# Designing a minibinder for a nucleotidyl transferase domain

A tryptophan on a helix is the most distinctive residue of this site, which also takes in nearby strands and loops. The target is a polymerase nucleotidyl transferase domain-containing protein from unclassified Planctomycetota, possibly just one domain of it, and the binder is a 93-residue miniprotein. All structures and binding effects described here are computed, and none is measured in a laboratory.

Target sequence: MPVRSTGSADMQMSAEEHDALSRVAQALRDRFGAKEVILYGSAARGQLDEESDIDLLVVLPRMDWEIQKQIIGVCFEAQLVCGRVFSATCFTTQEMASSPLRSSPLVLAARREGQDL

Starting binder: QDVTVEIKLTAKSVEKLAALRPGRAVQLPGRVNLNGRRLRASVLLPSDPDRDPLLVARPARARAGDRLRARGRVLRPSDETQLAFVEARVIAQ

Co-folded model of the target and the binder:
Amino acid sequence: MPVRSTGSADMQMSAEEHDALSRVAQALRDRFGAKEVILYGSAARGQLDEESDIDLLVVLPRMDWEIQKQIIGVCFEAQLVCGRVFSATCFTTQEMASSPLRSSPLVLAARREGQDL
Amino acid sequence: QDVTVEIKLTAKSVEKLAALRPGRAVQLPGRVNLNGRRLRASVLLPSDPDRDPLLVARPARARAGDRLRARGRVLRPSDETQLAFVEARVIAQ
Repeated sequence: MPVRSTGSADMQMSAEEHDALSRVAQALRDRFGAKEVILYGSAARGQLDEESDIDLLVVLPRMDWEIQKQIIGVCFEAQLVCGRVFSATCFTTQEMASSPLRSSPLVLAARREGQDL
Repeated sequence: QDVTVEIKLTAKSVEKLAALRPGRAVQLPGRVNLNGRRLRASVLLPSDPDRDPLLVARPARARAGDRLRARGRVLRPSDETQLAFVEARVIAQ
């Protein structure tokens, strides 16, 4: 029986949404080599409403336009199952190691408040 | 099918636009008229100057509430109550 990890008590996703999120996170890791898949934004803060997206910050070793389209396809498949939009913002491991973007407000908020899946 | 989508920027949209990088894309919420119905859209915009020069040229002062228009095609059509998924590029107002 799964036990909730730290910080998850504030999430208000349905069981269906949570299952879809787990499948998206697994696909990102297994198919695209994601090193981090961080849930952030209103879902992570327990402030999800009917119009809110499930936002993910993803760190993976390689990114180009075709990989981006495939990741969006994975997110869209999850949307078809549960009706909630999933939005993935992706960074490469090199960007997280050496780019000023690693200190952007978006990344800092995700690392401070997010939940690695 | 070629469609025109309207995108109203949210605060989150503005944050995503501030983090644009070449060779990437941004996914923004929008609305589209498809087969006589106005649907919510998930709009994929490439961030390359070759593919979407107007997106890349947008000033850094983009603000929540600002509007963009984009044109492209539906990648995955939705039924009567669902989202359309649209690959598009920004067009002039």

Each mutant is made from the working design, meaning the best so far, and is compared with it. Edits always refer to binder residues.

## 1. E87->D

What does E87->D, a shorter acid on strand 5, do? The prediction is about unchanged. E87 only grazes the target's W65 and K69, and aspartate makes no lasting contact, so there seems little to lose. The starting binder remains the working design.

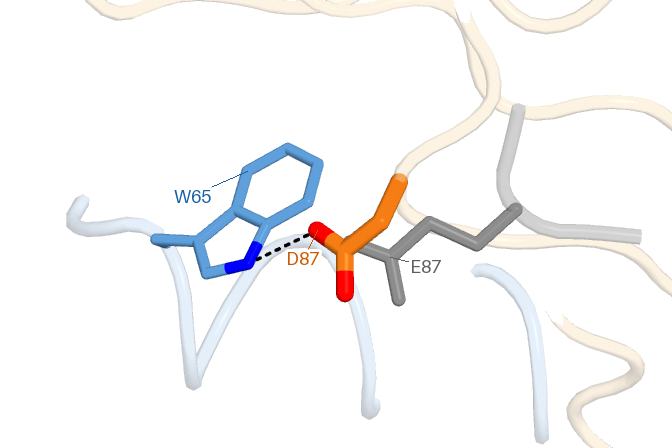
E87->D near target W65, with the old binder overlaid on the new pose, the old side chain gray, the new one orange and the target blue. Dashes in these pictures mark polar contacts in a single prediction; the text goes by what most predictions agree on, which may be fewer bonds.

## 2. R51->A

How does the binder fare with the loop edit R51->A? It is about as likely to bind, by the model. Arginine rests against the target's W65 and alanine does not, which suggests that this contact is dispensable. The edit is not kept.

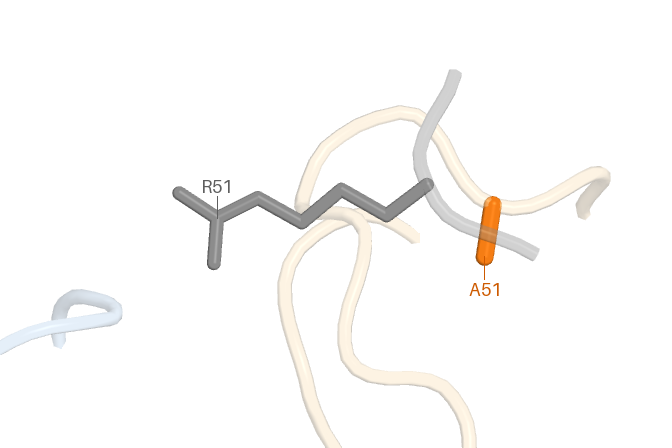
R51->A, with the old binder overlaid on the new pose and no target residue near enough to draw.

## 3. A25->T + R51->V

What follows from A25->T + R51->V? There is no clear predicted gain or loss. On strand 2, threonine exchanges alanine's contact with target W65 for backbone and side-chain hydrogen bonds to target Q68. Binder positions 51 and 46 also lose touch with W65. The new bonds may offset the lost packing, and neither edit is retained.

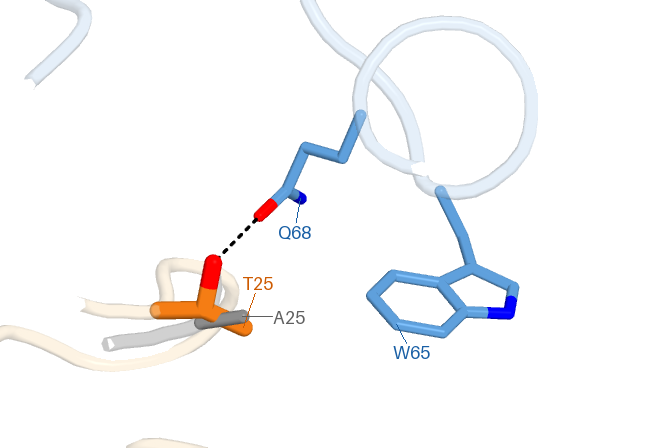
A25->T beside target W65 and Q68.

## 4. R51->D + F85->Y

What is the effect of R51->D + F85->Y? It is a predicted gain, and this mutant becomes the working design. D51 gives up the loop's contact with target W65. On strand 5, tyrosine lies against target I72 and F76 just as phenylalanine does, while binder A19 gains contact with target F91.

Tyrosine keeps an aromatic ring on this hydrophobic patch and adds a hydroxyl. It is a plausible contributor, since the earlier replacements of R51 change little, but neither edit is tested alone.

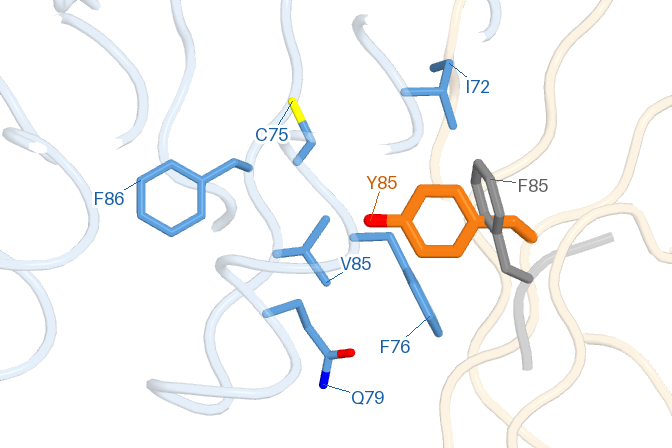
F85->Y among target I72, C75, F76, Q79, V85 and F86.

## 5. K12->R

Does K12->R on helix 1 change the outlook? Hardly: expected binding stays level. Both side chains form a salt bridge with target D55. Arginine also reaches target Y40 but comes close to the positive charge of target R45, so packing and repulsion may cancel. K12 stays.

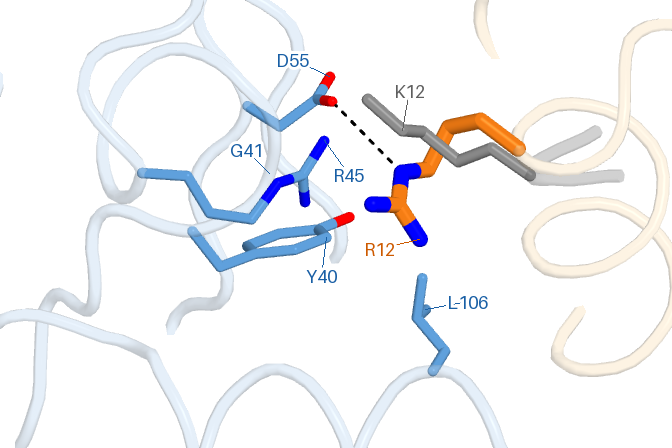
K12->R with target Y40, R45 and D55.

## 6. R40->K

What happens with R40->K on strand 3? This mutant is expected to be a weaker binder, and it is dropped. Arginine forms a salt bridge with target D53, whereas lysine merely brushes target E51. Binder L83 also loses contact with target V85. Positive charge alone seems insufficient here, perhaps because the bridge needs arginine's longer reach.

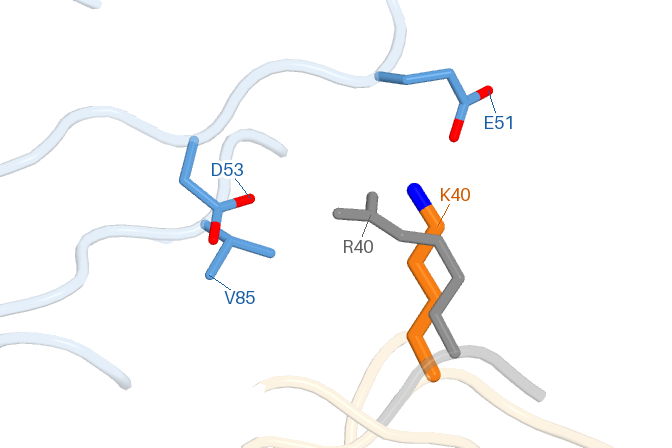
R40->K near target E51, D53 and V85.

## 7. R31->E + Y85->F

How does R31->E + Y85->F compare? It is less likely to bind, by the model. Reversing the charge on strand 2 removes a salt bridge to target E51. F85 still meets target I72 and F76, but binder E15, A19 and L83 lose their contacts with target L106, F91 and V85, respectively. Either the missing bridge or the missing hydroxyl could matter, and both edits are discarded.

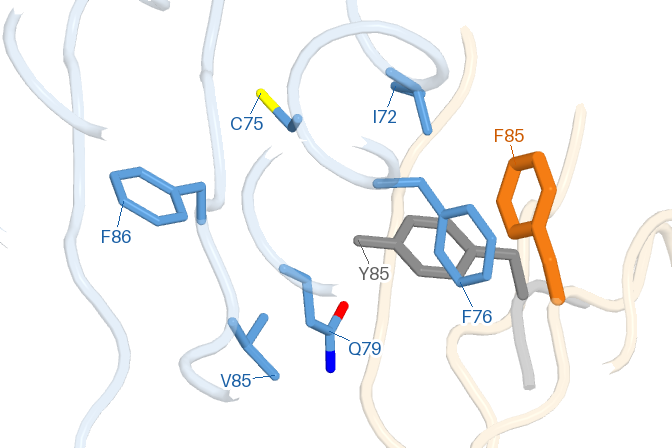
Y85->F among target I72, C75, F76, Q79, V85 and F86.

## 8. A18->I

What does the added bulk of A18->I do on helix 1? It makes no appreciable difference to the prediction. Isoleucine, like alanine, only skims target L101, so its extra hydrophobic surface apparently goes unused. Binder R21 loses contact with target F91, and the working design stands.

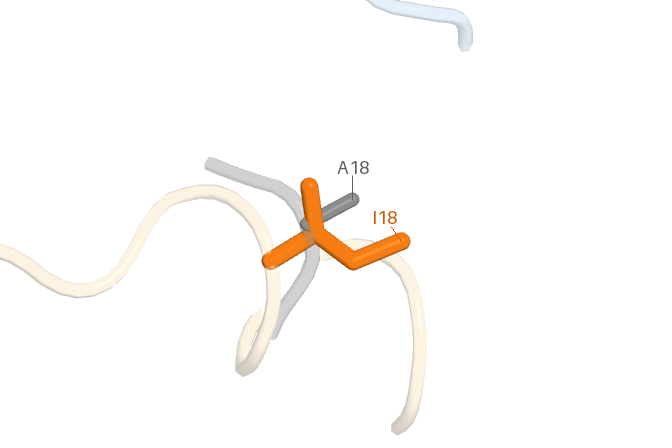
A18->I, with no target residue near enough to draw.

## 9. L83->F

Does L83->F on strand 5 alter the prediction? The mutant is expected to bind about equally well. Both side chains sit against target Q79 and V85, and the ring finds no new partner. Leucine is retained.

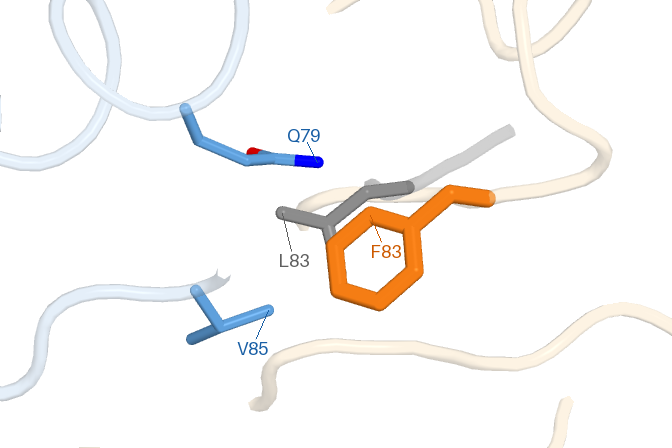
L83->F beside target Q79 and V85.

## 10. N33->T + Y85->F

What comes of N33->T + Y85->F? The result is a predicted loss, so neither edit is kept. Position 33 on strand 2 has no stable target contact before or after. F85 preserves the packing with target I72 and F76, while binder A19 again parts from target F91.

That A19 contact appears with Y85 and disappears in both mutants that restore phenylalanine. The pattern suggests a preference for tyrosine, although a second edit is present each time.

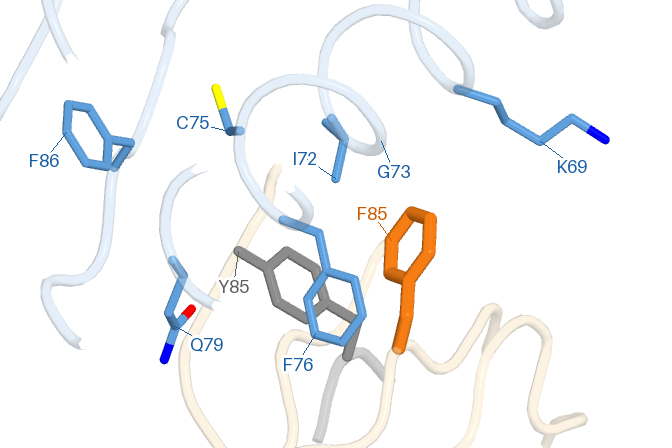
Y85->F with target K69, I72, G73 and F76 among its neighbors.

## 11. R24->K + R40->Y

How does the design respond to R24->K + R40->Y? It is far less likely to bind, by the model, and is set aside. In the working design, R24 on strand 2 touches target M63 and pairs with target E95, while R40 pairs with target D53. The mutant cannot be placed reliably on the target, so its contacts are unknown. Disturbing both salt bridges at once is a possible cause.

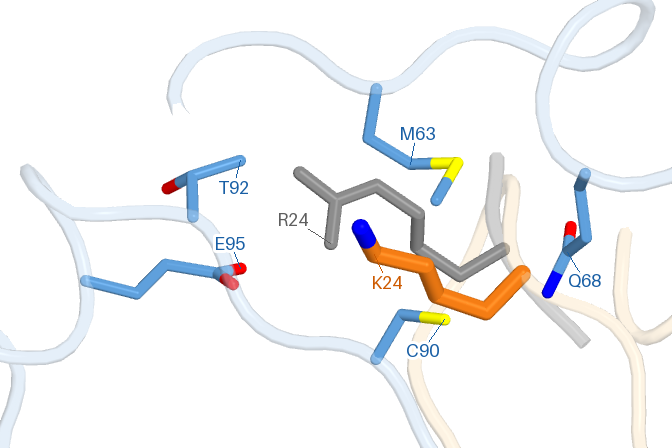
R24->K with target M63, Q68, C90, T92 and E95.

## 12. R21->G

What does removing a loop side chain with R21->G do? A weaker binder is expected, and R21 stays. Arginine forms a salt bridge with target E95, hydrogen-bonds to the backbone of target C90 and leans on target F91 and L101. Glycine does none of this. Binder K16, L20 and R24 pick up contacts with target L106, F91 and C90, respectively, but apparently cannot make up the difference.

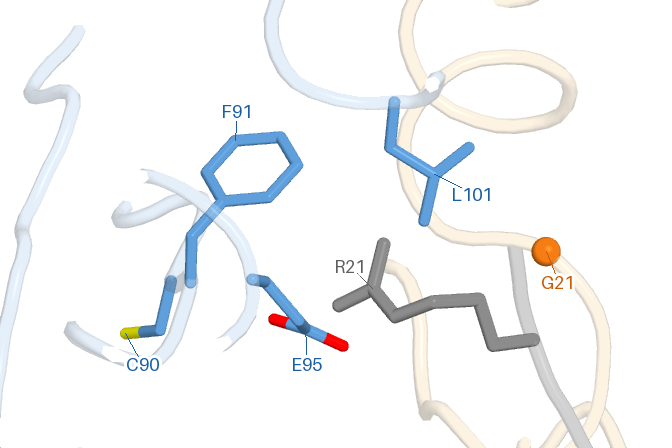
R21->G near target C90, F91, E95 and L101.

## 13. S42->V

Where does S42->V on strand 3 leave the design? It is more likely to bind, by the model, and V42 joins the working design. Serine has no persistent partner on the target, whereas valine meets target V85. A branched hydrophobic side chain suits both a strand and a nonpolar neighbor, which probably explains the gain.

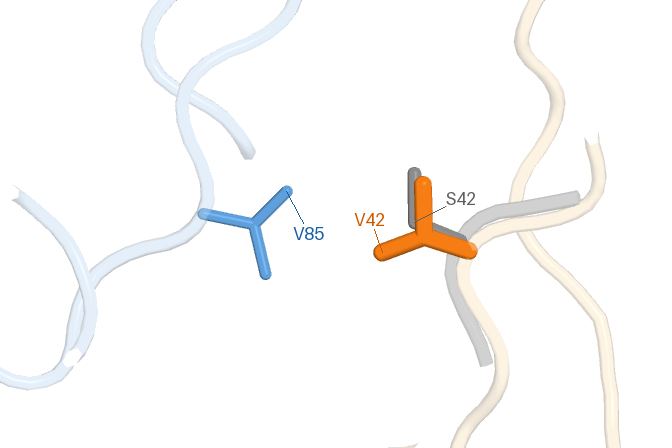
S42->V beside target V85.

## 14. P77->E + L83->D

What do the two acids of P77->E + L83->D bring? They bring a predicted gain, and both are carried forward. Position 77 on strand 4 makes no stable target contact in either form. Leucine at 83 touches target Q79 and V85, whereas aspartate nestles among target F76, Q79 and L80 and hydrogen-bonds to Q79.

The binder also shifts on the target. Its Q27 and V42 gain packing with target I72 and F76, and its R40 bonds to the backbone of target G83. Binder E15 leaves target P105, and binder K16 and R31 lose salt bridges to target D55 and E51. The bond to Q79, which neither leucine nor phenylalanine can make, may favor the new pose, but removing the proline could also contribute.

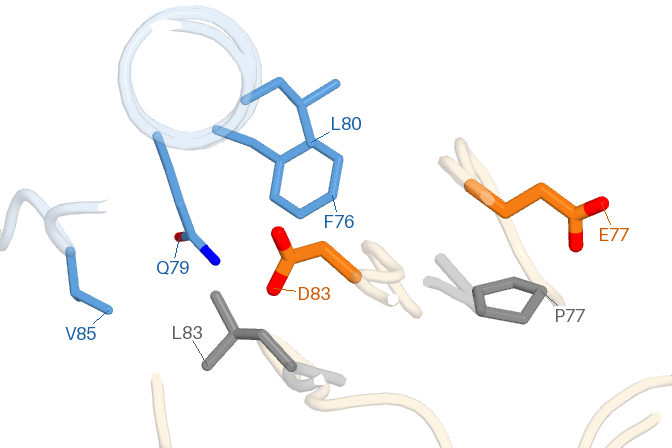
P77->E + L83->D with target F76, Q79, L80 and V85.

## 15. P46->A

What is the result of P46->A on strand 3? The mutant is expected to be a stronger binder and becomes the working design. Alanine keeps proline's contact with target W65. Binder G23 gains a backbone-to-backbone hydrogen bond with W65, binder R24 bonds to the backbone of target C90, and binder L44 reaches target Q68. In exchange, binder R21 leaves target L101, and binder A25 loses its backbone bond to Q68. Relieving proline's backbone constraint may let the neighboring strands settle against the target.

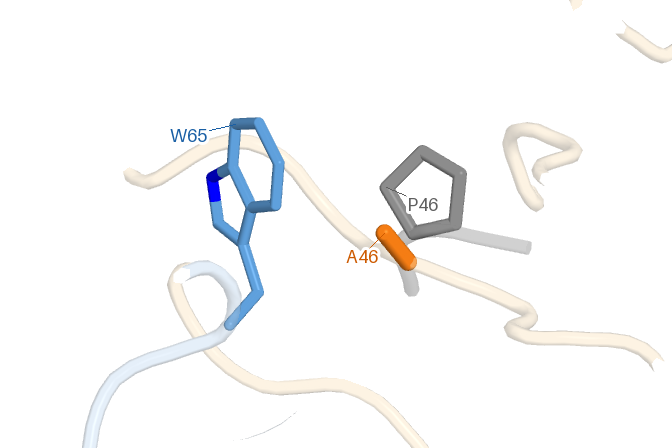
P46->A beside target W65.

## 16. K12->R + S47->F

How does K12->R + S47->F turn out? It is a predicted loss and is not adopted. R12 keeps the bridge to target D55, again touching target Y40 and approaching target R45. On strand 3, serine's faint contact with target W65 vanishes with phenylalanine, and the contact changes that came with A46 are reversed. Since K12->R alone is neutral in an earlier working design, S47->F is the likelier cause.

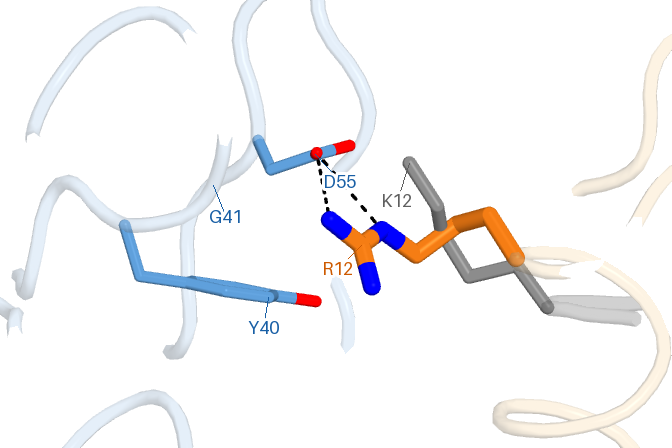
K12->R near target Y40, G41 and D55.

## 17. R24->K + R89->L

What does R24->K + R89->L do? Binding becomes less likely, by the model, so both arginines stay. K24 only grazes target M63 and lacks arginine's bonds to target C90 and E95. On strand 5, L89 loses the contact with target W65. Binder G23, Q27 and L44 also give up contacts with target W65, S87 and Q68, respectively. Both mutants containing K24 fare worse, suggesting that arginine's broad hydrogen-bonding tip matters, though neither isolates it.

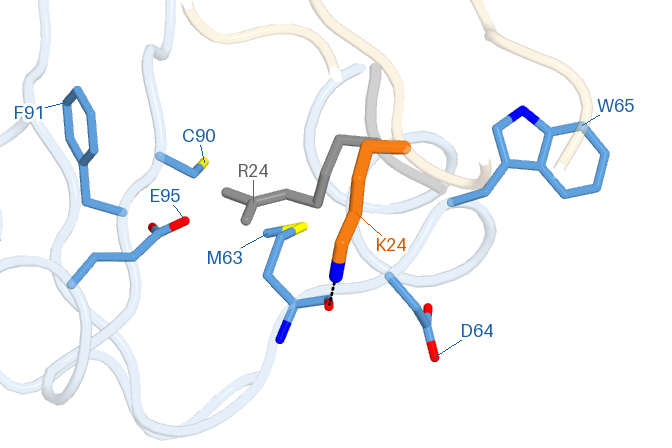
R24->K with target M63, W65, C90 and E95.

## 18. A25->K + L44->A

What is the outcome of A25->K + L44->A? A much weaker binder is expected, and the working design is unchanged. K25 keeps alanine's contacts with target W65 and Q68 and adds a backbone bond to Q68. On strand 3, L44 lies across target Q68, K69 and I72, whereas alanine scarcely reaches I72. Among other rearrangements, the bonds from binder G23 and R24 to the target backbone disappear. Lost hydrophobic packing is a likely cause, but lysine's bulk and charge may share the blame.

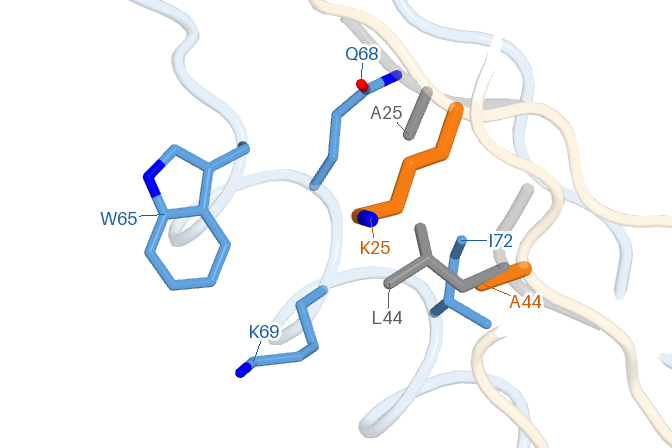
A25->K + L44->A against target W65, Q68, K69 and I72.

## The resulting design

The best design overall is mutant 15, which carries S42->V + P46->A + R51->D + P77->E + L83->D + F85->Y. By the model, it is far more likely to bind than the starting binder, and its interface is predicted with confidence.

Final binder: QDVTVEIKLTAKSVEKLAALRPGRAVQLPGRVNLNGRRLRAVVLLASDPDDDPLLVARPARARAGDRLRARGRVLRESDETQDAYVEARVIAQ

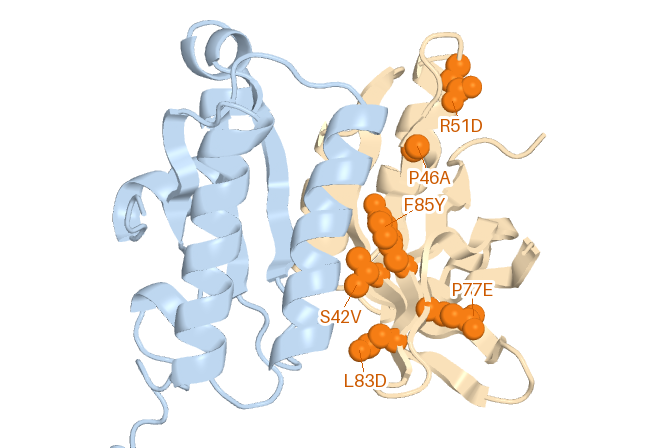
The final complex, with the target pale blue, the binder pale orange and the side chains that differ from the start as orange spheres.

## What this target wants from a binder

The predictions favor hydrophobic cover along the target helix bearing W65, I72 and F76. The binder supplies it with alanine at 46, valine at 42 and, on evidence from paired edits, leucine at 44 and tyrosine at 85. In the final design, Y85 also hydrogen-bonds to the backbone of target K69. Further along the helix, aspartate at binder position 83 bonds to target Q79 and is favored together with binder E77.

Around this patch, the predictions favor arginine at binder positions 21 and 40, and probably 24. R21 and R24 pair with target E95, while R40 ends up bonding to the backbone of target G83. Either lysine or arginine at 12 can pair with target D55.

The predictions argue against glycine at binder position 21, lysine at 40 and proline at 46. Less certainly, they disfavor lysine at 24, phenylalanine at 47 or 85, and trimming L44 while placing lysine at 25. Extra hydrophobic bulk at 18 or 83 brings no predicted benefit.